The target is the divalent-cation tolerance protein CutA from a Euryarchaeota archaeon.

Target sequence: MGNILWLLKTTLPDSWREFEVTSFAQTLVESGAACVQHHKVSSTYKWEGQVQSDTEWSLQVKVSDSNKQSVISKIEEEHPYDVPQIVIHECDASADYSEWVNSQ

Starting nanobody, numbered sequentially along the chain: QVQLVESGGGLVQAGGSLRLSCAASGSDSSPYFMGWYRQAPGKQRDFLAVIDLNGLTDYADSVKGRFTISRDNAKNTAYLQMNSLKVEDTAVYYCAASEGFANIFDYWGQGTQVTVSS

Co-folded model of the target and the binder:
Amino acid sequence: MGNILWLLKTTLPDSWREFEVTSFAQTLVESGAACVQHHKVSSTYKWEGQVQSDTEWSLQVKVSDSNKQSVISKIEEEHPYDVPQIVIHECDASADYSEWVNSQ
Amino acid sequence: QVQLVESGGGLVQAGGSLRLSCAASGSDSSPYFMGWYRQAPGKQRDFLAVIDLNGLTDYADSVKGRFTISRDNAKNTAYLQMNSLKVEDTAVYYCAASEGFANIFDYWGQGTQVTVSS
């Protein structure tokens, strides 16, 4: 079992101001996330038969195994999309960092 | 449904101060976001300030340092303290609110006139 933490990824609309992204991130921390980072990304995908490119906010969430489901549920509850991106990855991390995440 | 009523507008001399209030009613809980916008004649409505339920704030660059947003969650009221007022601050000032993240700023007040004279 090593030094395990979970990395969750979701996106938010480019039309949001950074303030709203920060407020959303705050609710995730209040639900048990240890750290939430965000940045703008360019997304390329197929939509209705056409390849599209646009900008969105990408959020990276570090969370313990015990808090993971609470944070996932909060994303589902508060997210502006009916079906939000929620990509979940189990990660090895450095010992001190994983210990900090798991103490949150 | 949330109802917003602004107050505190009026006539003030340049360099002066005003404090606007926005009372929210029609809900058992305080709105998650409360904010202020303004609209001068012939212009689009401009963002000024926003505060979330936990007191985190943000401001438009044009008013940072002169305007301060605050809220009293027990009274469901947001305030805009406006200092060092300039003639270009003349506008109708609108309060806005949201209950959550699904629809940012769903609710708007009727507006209150602020006129800054030289």
């Amino acid at each position: 079992m090593g030094n395990i933490l979970w990395l969750l990824k979701t996106t938010l609309p480019d039309s949001w101001r950074e303030f709203e992204v920060t407020s959303f991130a705050q609710t995730l921390v209040e639900s048990g996330a240890a750290c939430v980072q965000h940045h703008k990304v360019s997304s390329t995908y197929k939509w209705e038969g056409q390849v599209q490119s646009d900008t969105e906010w990408s959020l990276q969430v570090k969370v313990s195994d015990s808090n993971k489901q609470s944070v996932i549920s909060k994303i589902e509850e508060e997210h502006p999309y009916d079906v939000p991106q929620i990509v979940i990855h189990e990660c090895d991390a450095s010992a001190d960092y994983s210990e900090w995440v798991n103490s949150q | 449904q949330v109802q917003l009523v602004e107050s505190g507008g009026g006539l003030v001399q340049a360099g002066g101060s005003l404090r606007l209030s926005c009372a929210a009613s029609g809900s058992d809980s305080s709105p998650y976001f409360m904010g202020w916008y303004r609209q001068a004649p012939g212009k689009q409505r401009d963002f000024l300030a926003v505060i979330d339920l936990n007191g985190l704030t943000d401001y438009a660059d044009s008013v940072k340092g002169r305007f301060t947003i605050s809220r009293d969650n027990a009274k469901n009221t947001a305030y805009l303290q406006m200092n060092s007022l300039k003639v270009e601050d003349t506008a109708v000032y609108y309060c806005a609110a949201s209950e959550g993240f699904a629809n940012i700023f769903d609710y708007w007040g009727q507006g209150t006139q602020v006129t800054v004279s030289s």

Every structure and binding outcome here comes from computation, not from experiment.

## Mutant 1: Thr57Ser/Asp58Asn/Ile104Glu

In the nanobody's CDR2, Asp58 rests against the target's Phe19 and Thr57 grazes it, while Ile104 in CDR3 leans on the target's Glu20. Swapping all three is predicted to diminish binding sharply. No reliable bound pose emerges. Glu104 may be repelled by Glu20, though any of the swaps could be responsible.

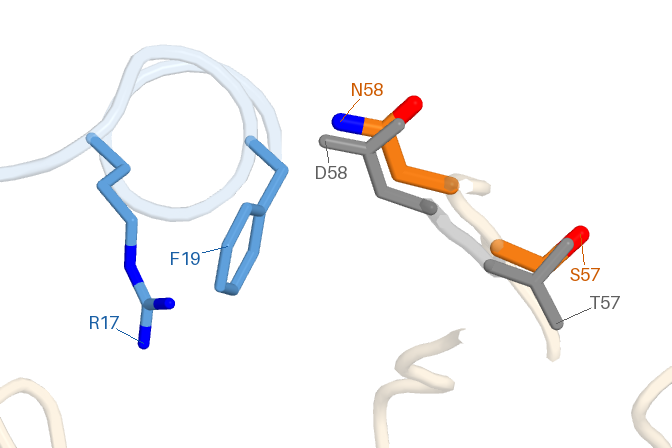
Asp58Asn and Thr57Ser near Arg17 and Phe19, with old side chains in gray, new ones in orange and target residues in blue. In every panel, a dashed line is a polar contact in that particular model; the text counts only contacts that most of the models share.

## Mutant 2: Asp52Ser/Ala102Leu

Asp52 in CDR2 touches the target's Phe19 and hydrogen-bonds to Ser23, and Ala102 in CDR3 just brushes the target's Pro80. This mutant ranks far lower, and its placement is uncertain. Serine may be too short to keep the hydrogen bond, or leucine may crowd the loop.

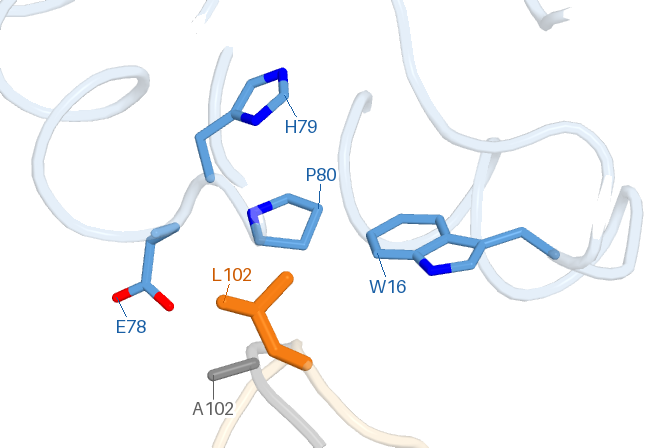
Ala102Leu, overlaid on the earlier pose, near the target's Trp16, Glu78, His79 and Pro80.

## Mutant 3: Tyr32Lys/Asn103Met

Tyr32 in CDR1 lies against the target's Thr27, while Asn103 in CDR3 makes no lasting contact. The double mutant is a much better predicted binder and becomes the baseline.

Lys32 forms a salt bridge with the target's Glu78. Met103 settles against Arg17, Phe19 and Glu20, and its backbone hydrogen-bonds to Glu20. Pairing opposite charges and burying a flexible, greasy side chain could both help, apparently outweighing two lost contacts: nanobody Phe47 with Arg17, and Ile104 with Glu20.

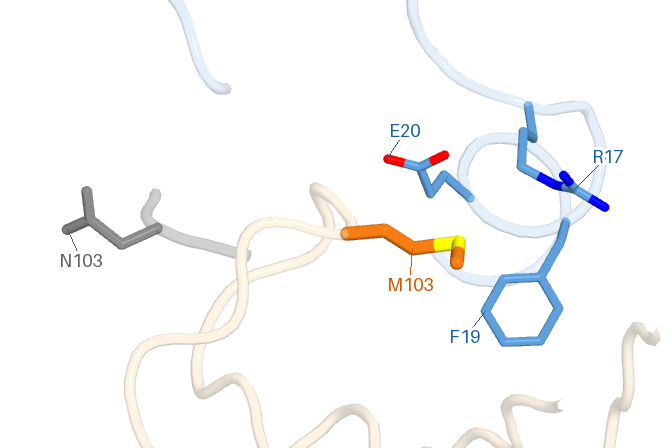
Asn103Met beside the target's Arg17, Phe19 and Glu20, with the old binder overlaid on the new pose.

## Mutant 4: Asp58Val/Phe101Leu

In the new baseline, Asp58 forms a salt bridge with the target's Arg17 as well as touching Phe19. Phe101 in CDR3 nestles among the target's Trp16, Ser23, Phe24, Thr27 and Glu78. Together, the swaps rank far lower and yield no convincing complex. Valine cannot make the salt bridge and leucine is smaller than phenylalanine, but this mutant cannot separate their effects.

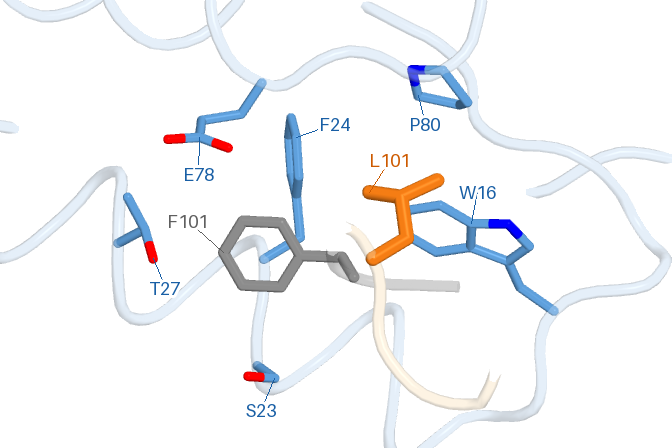
Phe101Leu, overlaid on the earlier pose, among the target's Trp16, Ser23, Phe24, Thr27 and Glu78.

## Mutant 5: Phe33Leu/Leu56Gly/Thr57Glu

Phe33 in CDR1 covers the target's Phe19, Glu20 and Ser23. Leu56 in CDR2 meets Phe19 and Thr22, and Thr57 sits at the edge of Phe19. The result is a much poorer predicted binder with no dependable pose. Shrinking two hydrophobic side chains plausibly leaves Phe19 exposed, and the added negative charge may not suit this acidic surface.

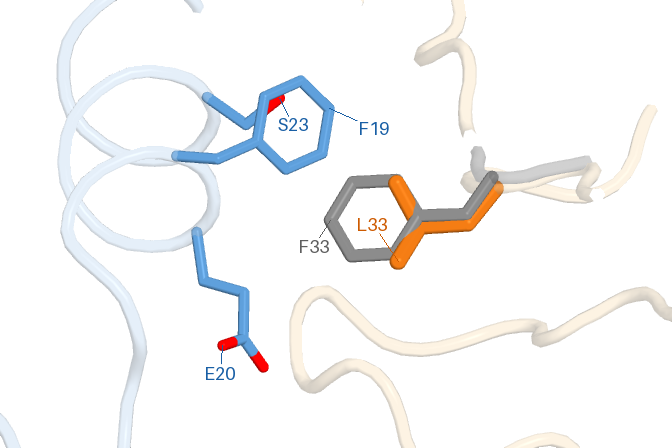
Phe33Leu beside the target's Phe19, Glu20 and Ser23.

## Mutant 6: Leu56Phe/Phe101Tyr

Leu56 touches the target's Phe19 and Thr22, and Phe101 fills the pocket around Trp16 and Phe24. Enlarging both is predicted to diminish binding greatly. The nanobody can no longer be placed with confidence, perhaps because the ring at 56 or the hydroxyl at 101 lacks room.

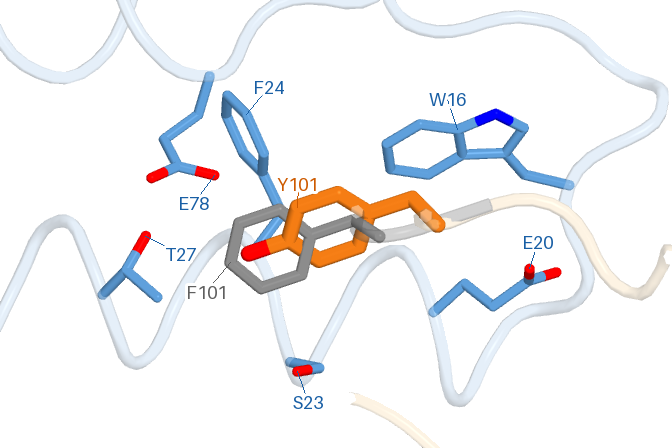
Phe101Tyr among the target's Trp16, Glu20, Ser23, Phe24, Thr27 and Glu78.

## Mutant 7: Phe33Tyr/Val50Gly/Asp58Gly

Phe33, Val50 and Asp58 all press on the target's Phe19, with Phe33 also reaching Glu20 and Ser23, and Asp58 pairing with Arg17. The triple mutant ranks far below the baseline.

Tyr33 gains a hydrogen bond to Ser23 but leaves Glu20. The glycines hardly reach Phe19, the Arg17 salt bridge disappears, and the nanobody's Asp52 also loses Phe19. A few contacts appear elsewhere, but they probably cannot make up for uncovering that ring.

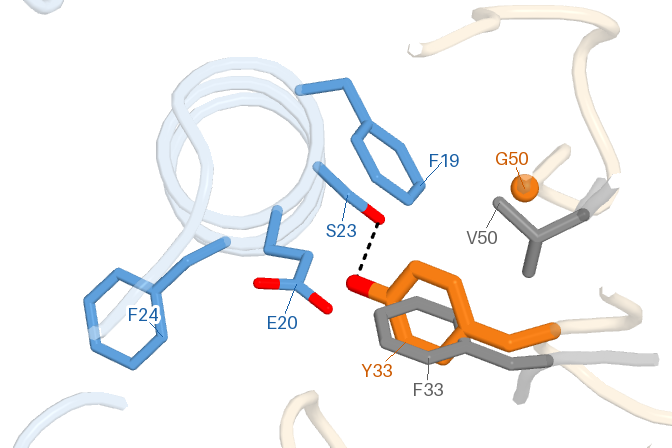
Phe33Tyr and Val50Gly near the target's Phe19, Glu20, Ser23 and Phe24.

## Mutant 8: Asp52Pro/Asn54Val

Asp52 now hydrogen-bonds to the target's Ser23 and Gln26 and touches Phe19. Nearby in CDR2, Asn54 lies on Gln26 and hydrogen-bonds to Glu30. This pair of swaps makes a far poorer predicted binder, without a trustworthy pose. Neither new side chain can hydrogen-bond, and proline may also distort the loop.

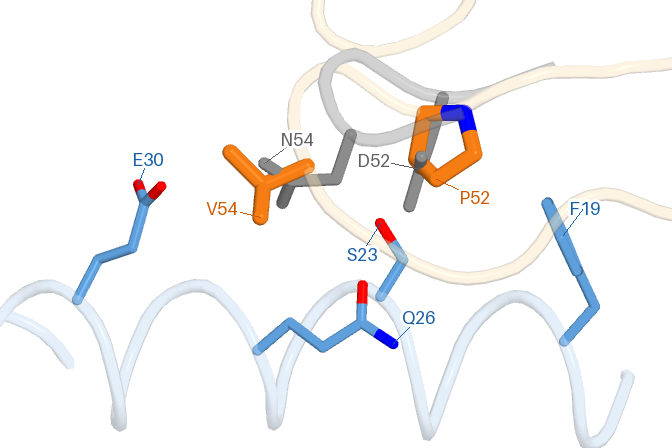
Asp52Pro and Asn54Val near the target's Phe19, Ser23, Gln26 and Glu30.

## Mutant 9: Asp52Asn/Asn54Phe/Ala102Lys

Asp52 and Asn54 again supply hydrogen bonds to the target's Ser23, Gln26 and Glu30, while Ala102 rests on its Trp16. The combination is predicted to boost binding, and all three swaps carry forward.

Asn52 keeps the bonds to Ser23 and Gln26. Phe54 gives up the Glu30 bond but spreads over Gln26, Thr27 and Glu30. Lys102 lies along Trp16, forms a salt bridge with Glu20 and hydrogen-bonds to the backbone of Ser15. Broader packing and a more positive charge facing the target's glutamates are both plausible reasons, with no single swap isolated.

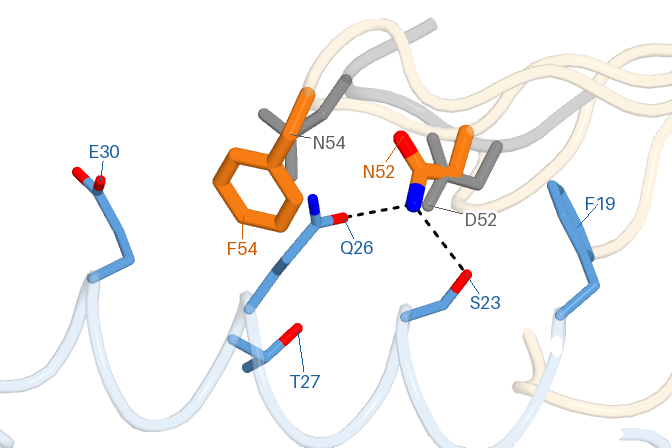
Asp52Asn and Asn54Phe beside the target's Phe19, Ser23, Gln26, Thr27 and Glu30.

## Mutant 10: Lys32Arg

Lys32 forms the salt bridge to the target's Glu78. With arginine there, predicted binding is essentially unchanged, and the baseline keeps lysine. Arg32 makes the same bridge, suggesting that the positive charge matters more than the group carrying it.

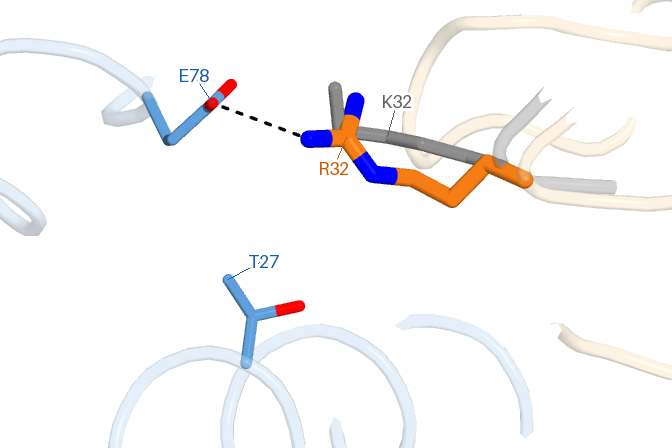
Lys32Arg near the target's Thr27 and Glu78.

## Mutant 11: Val50Met/Phe101Thr/Lys102Tyr

Val50 touches the target's Phe19, Phe101 occupies the Trp16 and Phe24 pocket, and Lys102 contacts Ser15, Trp16 and Glu20. Replacing them drops the design far down the ranking.

Met50 still meets Phe19, but Thr101 retains only Glu78. Tyr102 moves onto Trp16, Phe24 and Glu78, and Glu20 loses both its salt bridge and its hydrogen bond to the nanobody's Met103 backbone. Tyrosine's packing seems a poor exchange for those bonds and a well-filled pocket.

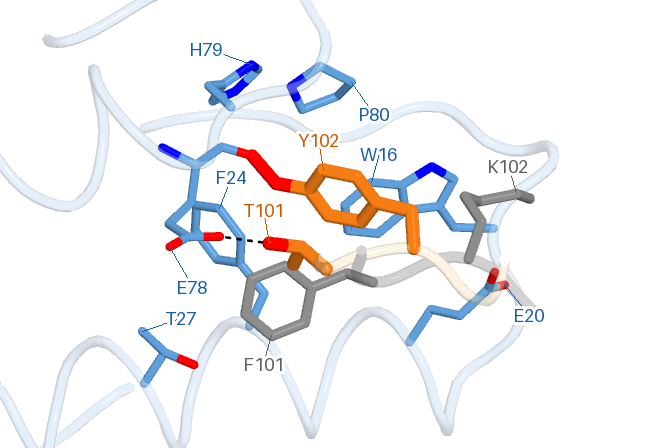
Lys102Tyr and Phe101Thr near the target's Trp16, Glu20, Phe24, Thr27 and Glu78.

## Mutant 12: Asn52Leu

Asn52 hydrogen-bonds to the target's Ser23 and Gln26. Leucine in its place is predicted to diminish binding severely.

Leu52 touches more target residues (Phe19, Thr22, Ser23 and Gln26) but cannot make either side-chain bond. The nanobody's Phe54 gains a backbone bond to Gln26 while leaving Thr27, and Lys32 loses its salt bridge. Since the two side chains are similar in size, asparagine's hydrogen bonds probably help hold the interface in register.

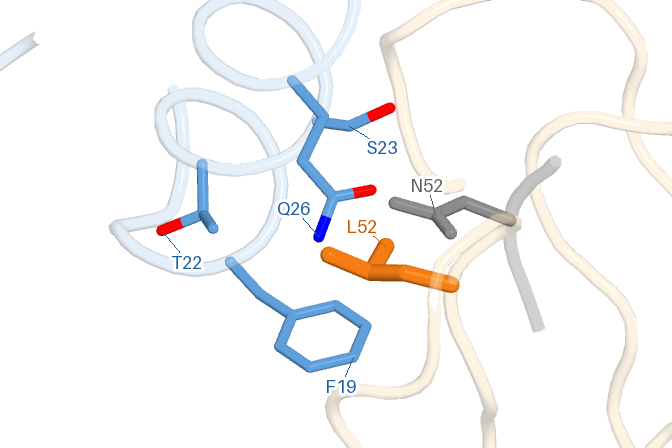
Asn52Leu among the target's Phe19, Thr22, Ser23 and Gln26.

## Mutant 13: Phe101Leu

Phe101 contacts the target's Trp16, Ser23, Phe24, Thr27 and Glu78. Made alone, this swap gives a better predicted binder, which takes over as the baseline.

Leu101 keeps all those partners except Thr27, while Lys102 loses its bond to the target's Ser15. The contacts do not explain the gain, though leucine may fit with less strain. The result casts suspicion on Asp58Val in mutant 4, although the baseline has changed since then.

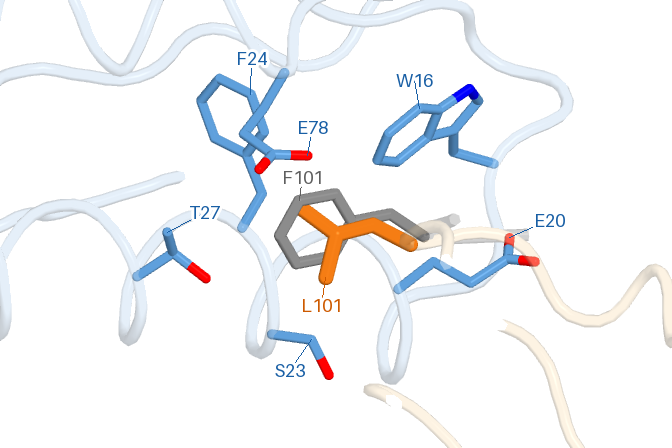
Phe101Leu among the target's Trp16, Glu20, Ser23, Phe24, Thr27 and Glu78.

## Mutant 14: Leu56Glu/Thr57Arg

Leu56 sits against the target's Phe19 and Thr22, with Thr57 only skimming Phe19. The charged pair ranks lower. Glu56 keeps Phe19 but loses Thr22, and Arg57 remains peripheral. Neither finds a salt bridge, so the mutant likely sacrifices hydrophobic contact for little return.

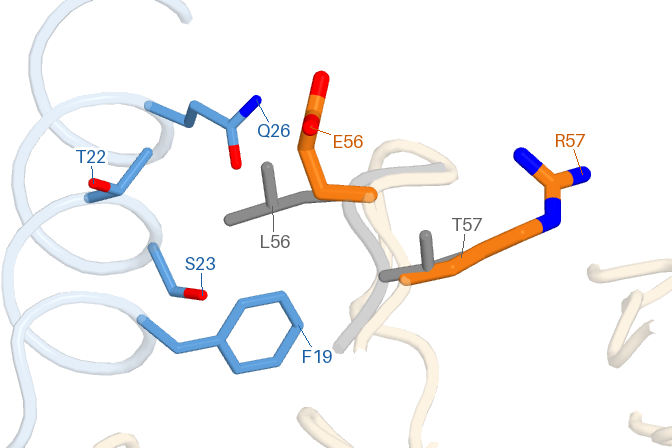
Leu56Glu and Thr57Arg near the target's Phe19, Thr22, Ser23 and Gln26.

## Mutant 15: Leu56Met/Leu101Pro

Leu56 contacts the target's Phe19 and Thr22, and Leu101 contacts Trp16, Ser23, Phe24 and Glu78. These swaps are predicted to diminish binding. Met56 extends its reach to Ser23 and Gln26, but Pro101 holds only Trp16, and the nanobody's Phe33 slips off Glu20. The underfilled pocket is the likelier cause, though neither swap is tried alone.

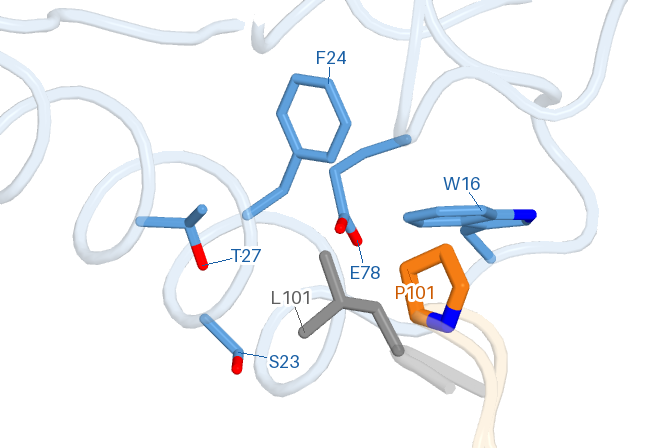
Leu101Pro near the target's Trp16, Ser23, Phe24, Thr27 and Glu78.

## Mutant 16: Phe33Met/Asn52Met

Phe33 spans the target's Phe19, Glu20 and Ser23, and Asn52 bonds to Ser23 and Gln26. With methionine at both positions, the nanobody is a far poorer predicted binder. Met33 makes no stable contact, and Met52 touches Phe19 and Ser23 without hydrogen bonds. Both losses probably count, the second echoing Asn52Leu.

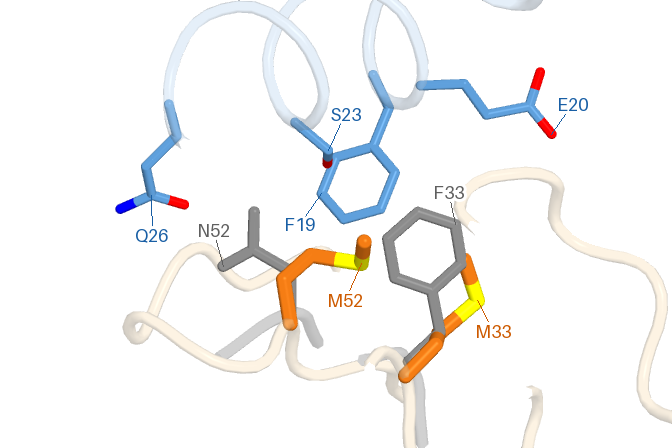
Asn52Met and Phe33Met near the target's Phe19, Glu20, Ser23 and Gln26.

## What this target wants

The best design is mutant 13, carrying Tyr32Lys/Asp52Asn/Asn54Phe/Phe101Leu/Ala102Lys/Asn103Met. It ranks far above the starting nanobody and has a confidently modelled interface.

Final sequence: QVQLVESGGGLVQAGGSLRLSCAASGSDSSPKFMGWYRQAPGKQRDFLAVINLFGLTDYADSVKGRFTISRDNAKNTAYLQMNSLKVEDTAVYYCAASEGLKMIFDYWGQGTQVTVSS

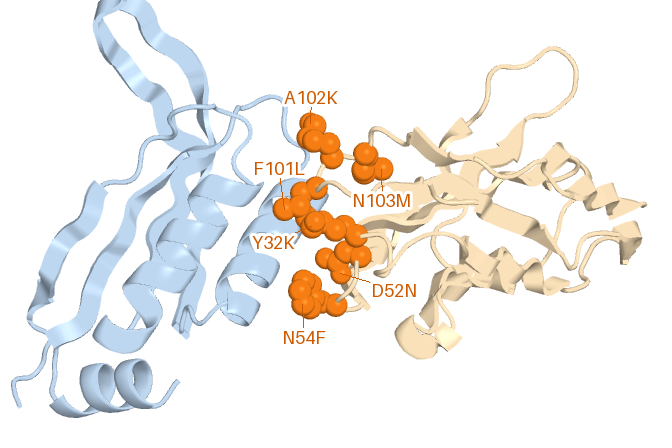
The final complex, with the target in pale blue, the nanobody in pale orange and side chains that differ from the start as orange spheres.

The predictions favor a close, mostly hydrophobic cover over the target's Phe19, built from the nanobody's Phe33, Val50, Leu56, Asp58 and Met103. Position 101 needs a substantial nonpolar side chain against the target's Trp16 and Phe24, with leucine preferred to phenylalanine. Farther along the target's helix, Phe54 can lie across Gln26, Thr27 and Glu30.

They also favor well-placed polar partners: asparagine or aspartate at 52 for the target's Ser23 and Gln26, lysine or arginine at 32 for Glu78, and lysine at 102 for Glu20.

The clearest thing to avoid is a hydrophobic residue at 52, even one that adds contacts. Stripping side chains from around the target's Phe19, replacing Phe33 or Asp58, and putting threonine, proline or tyrosine at 101 also go with weaker predicted binding, though each is seen only alongside other swaps.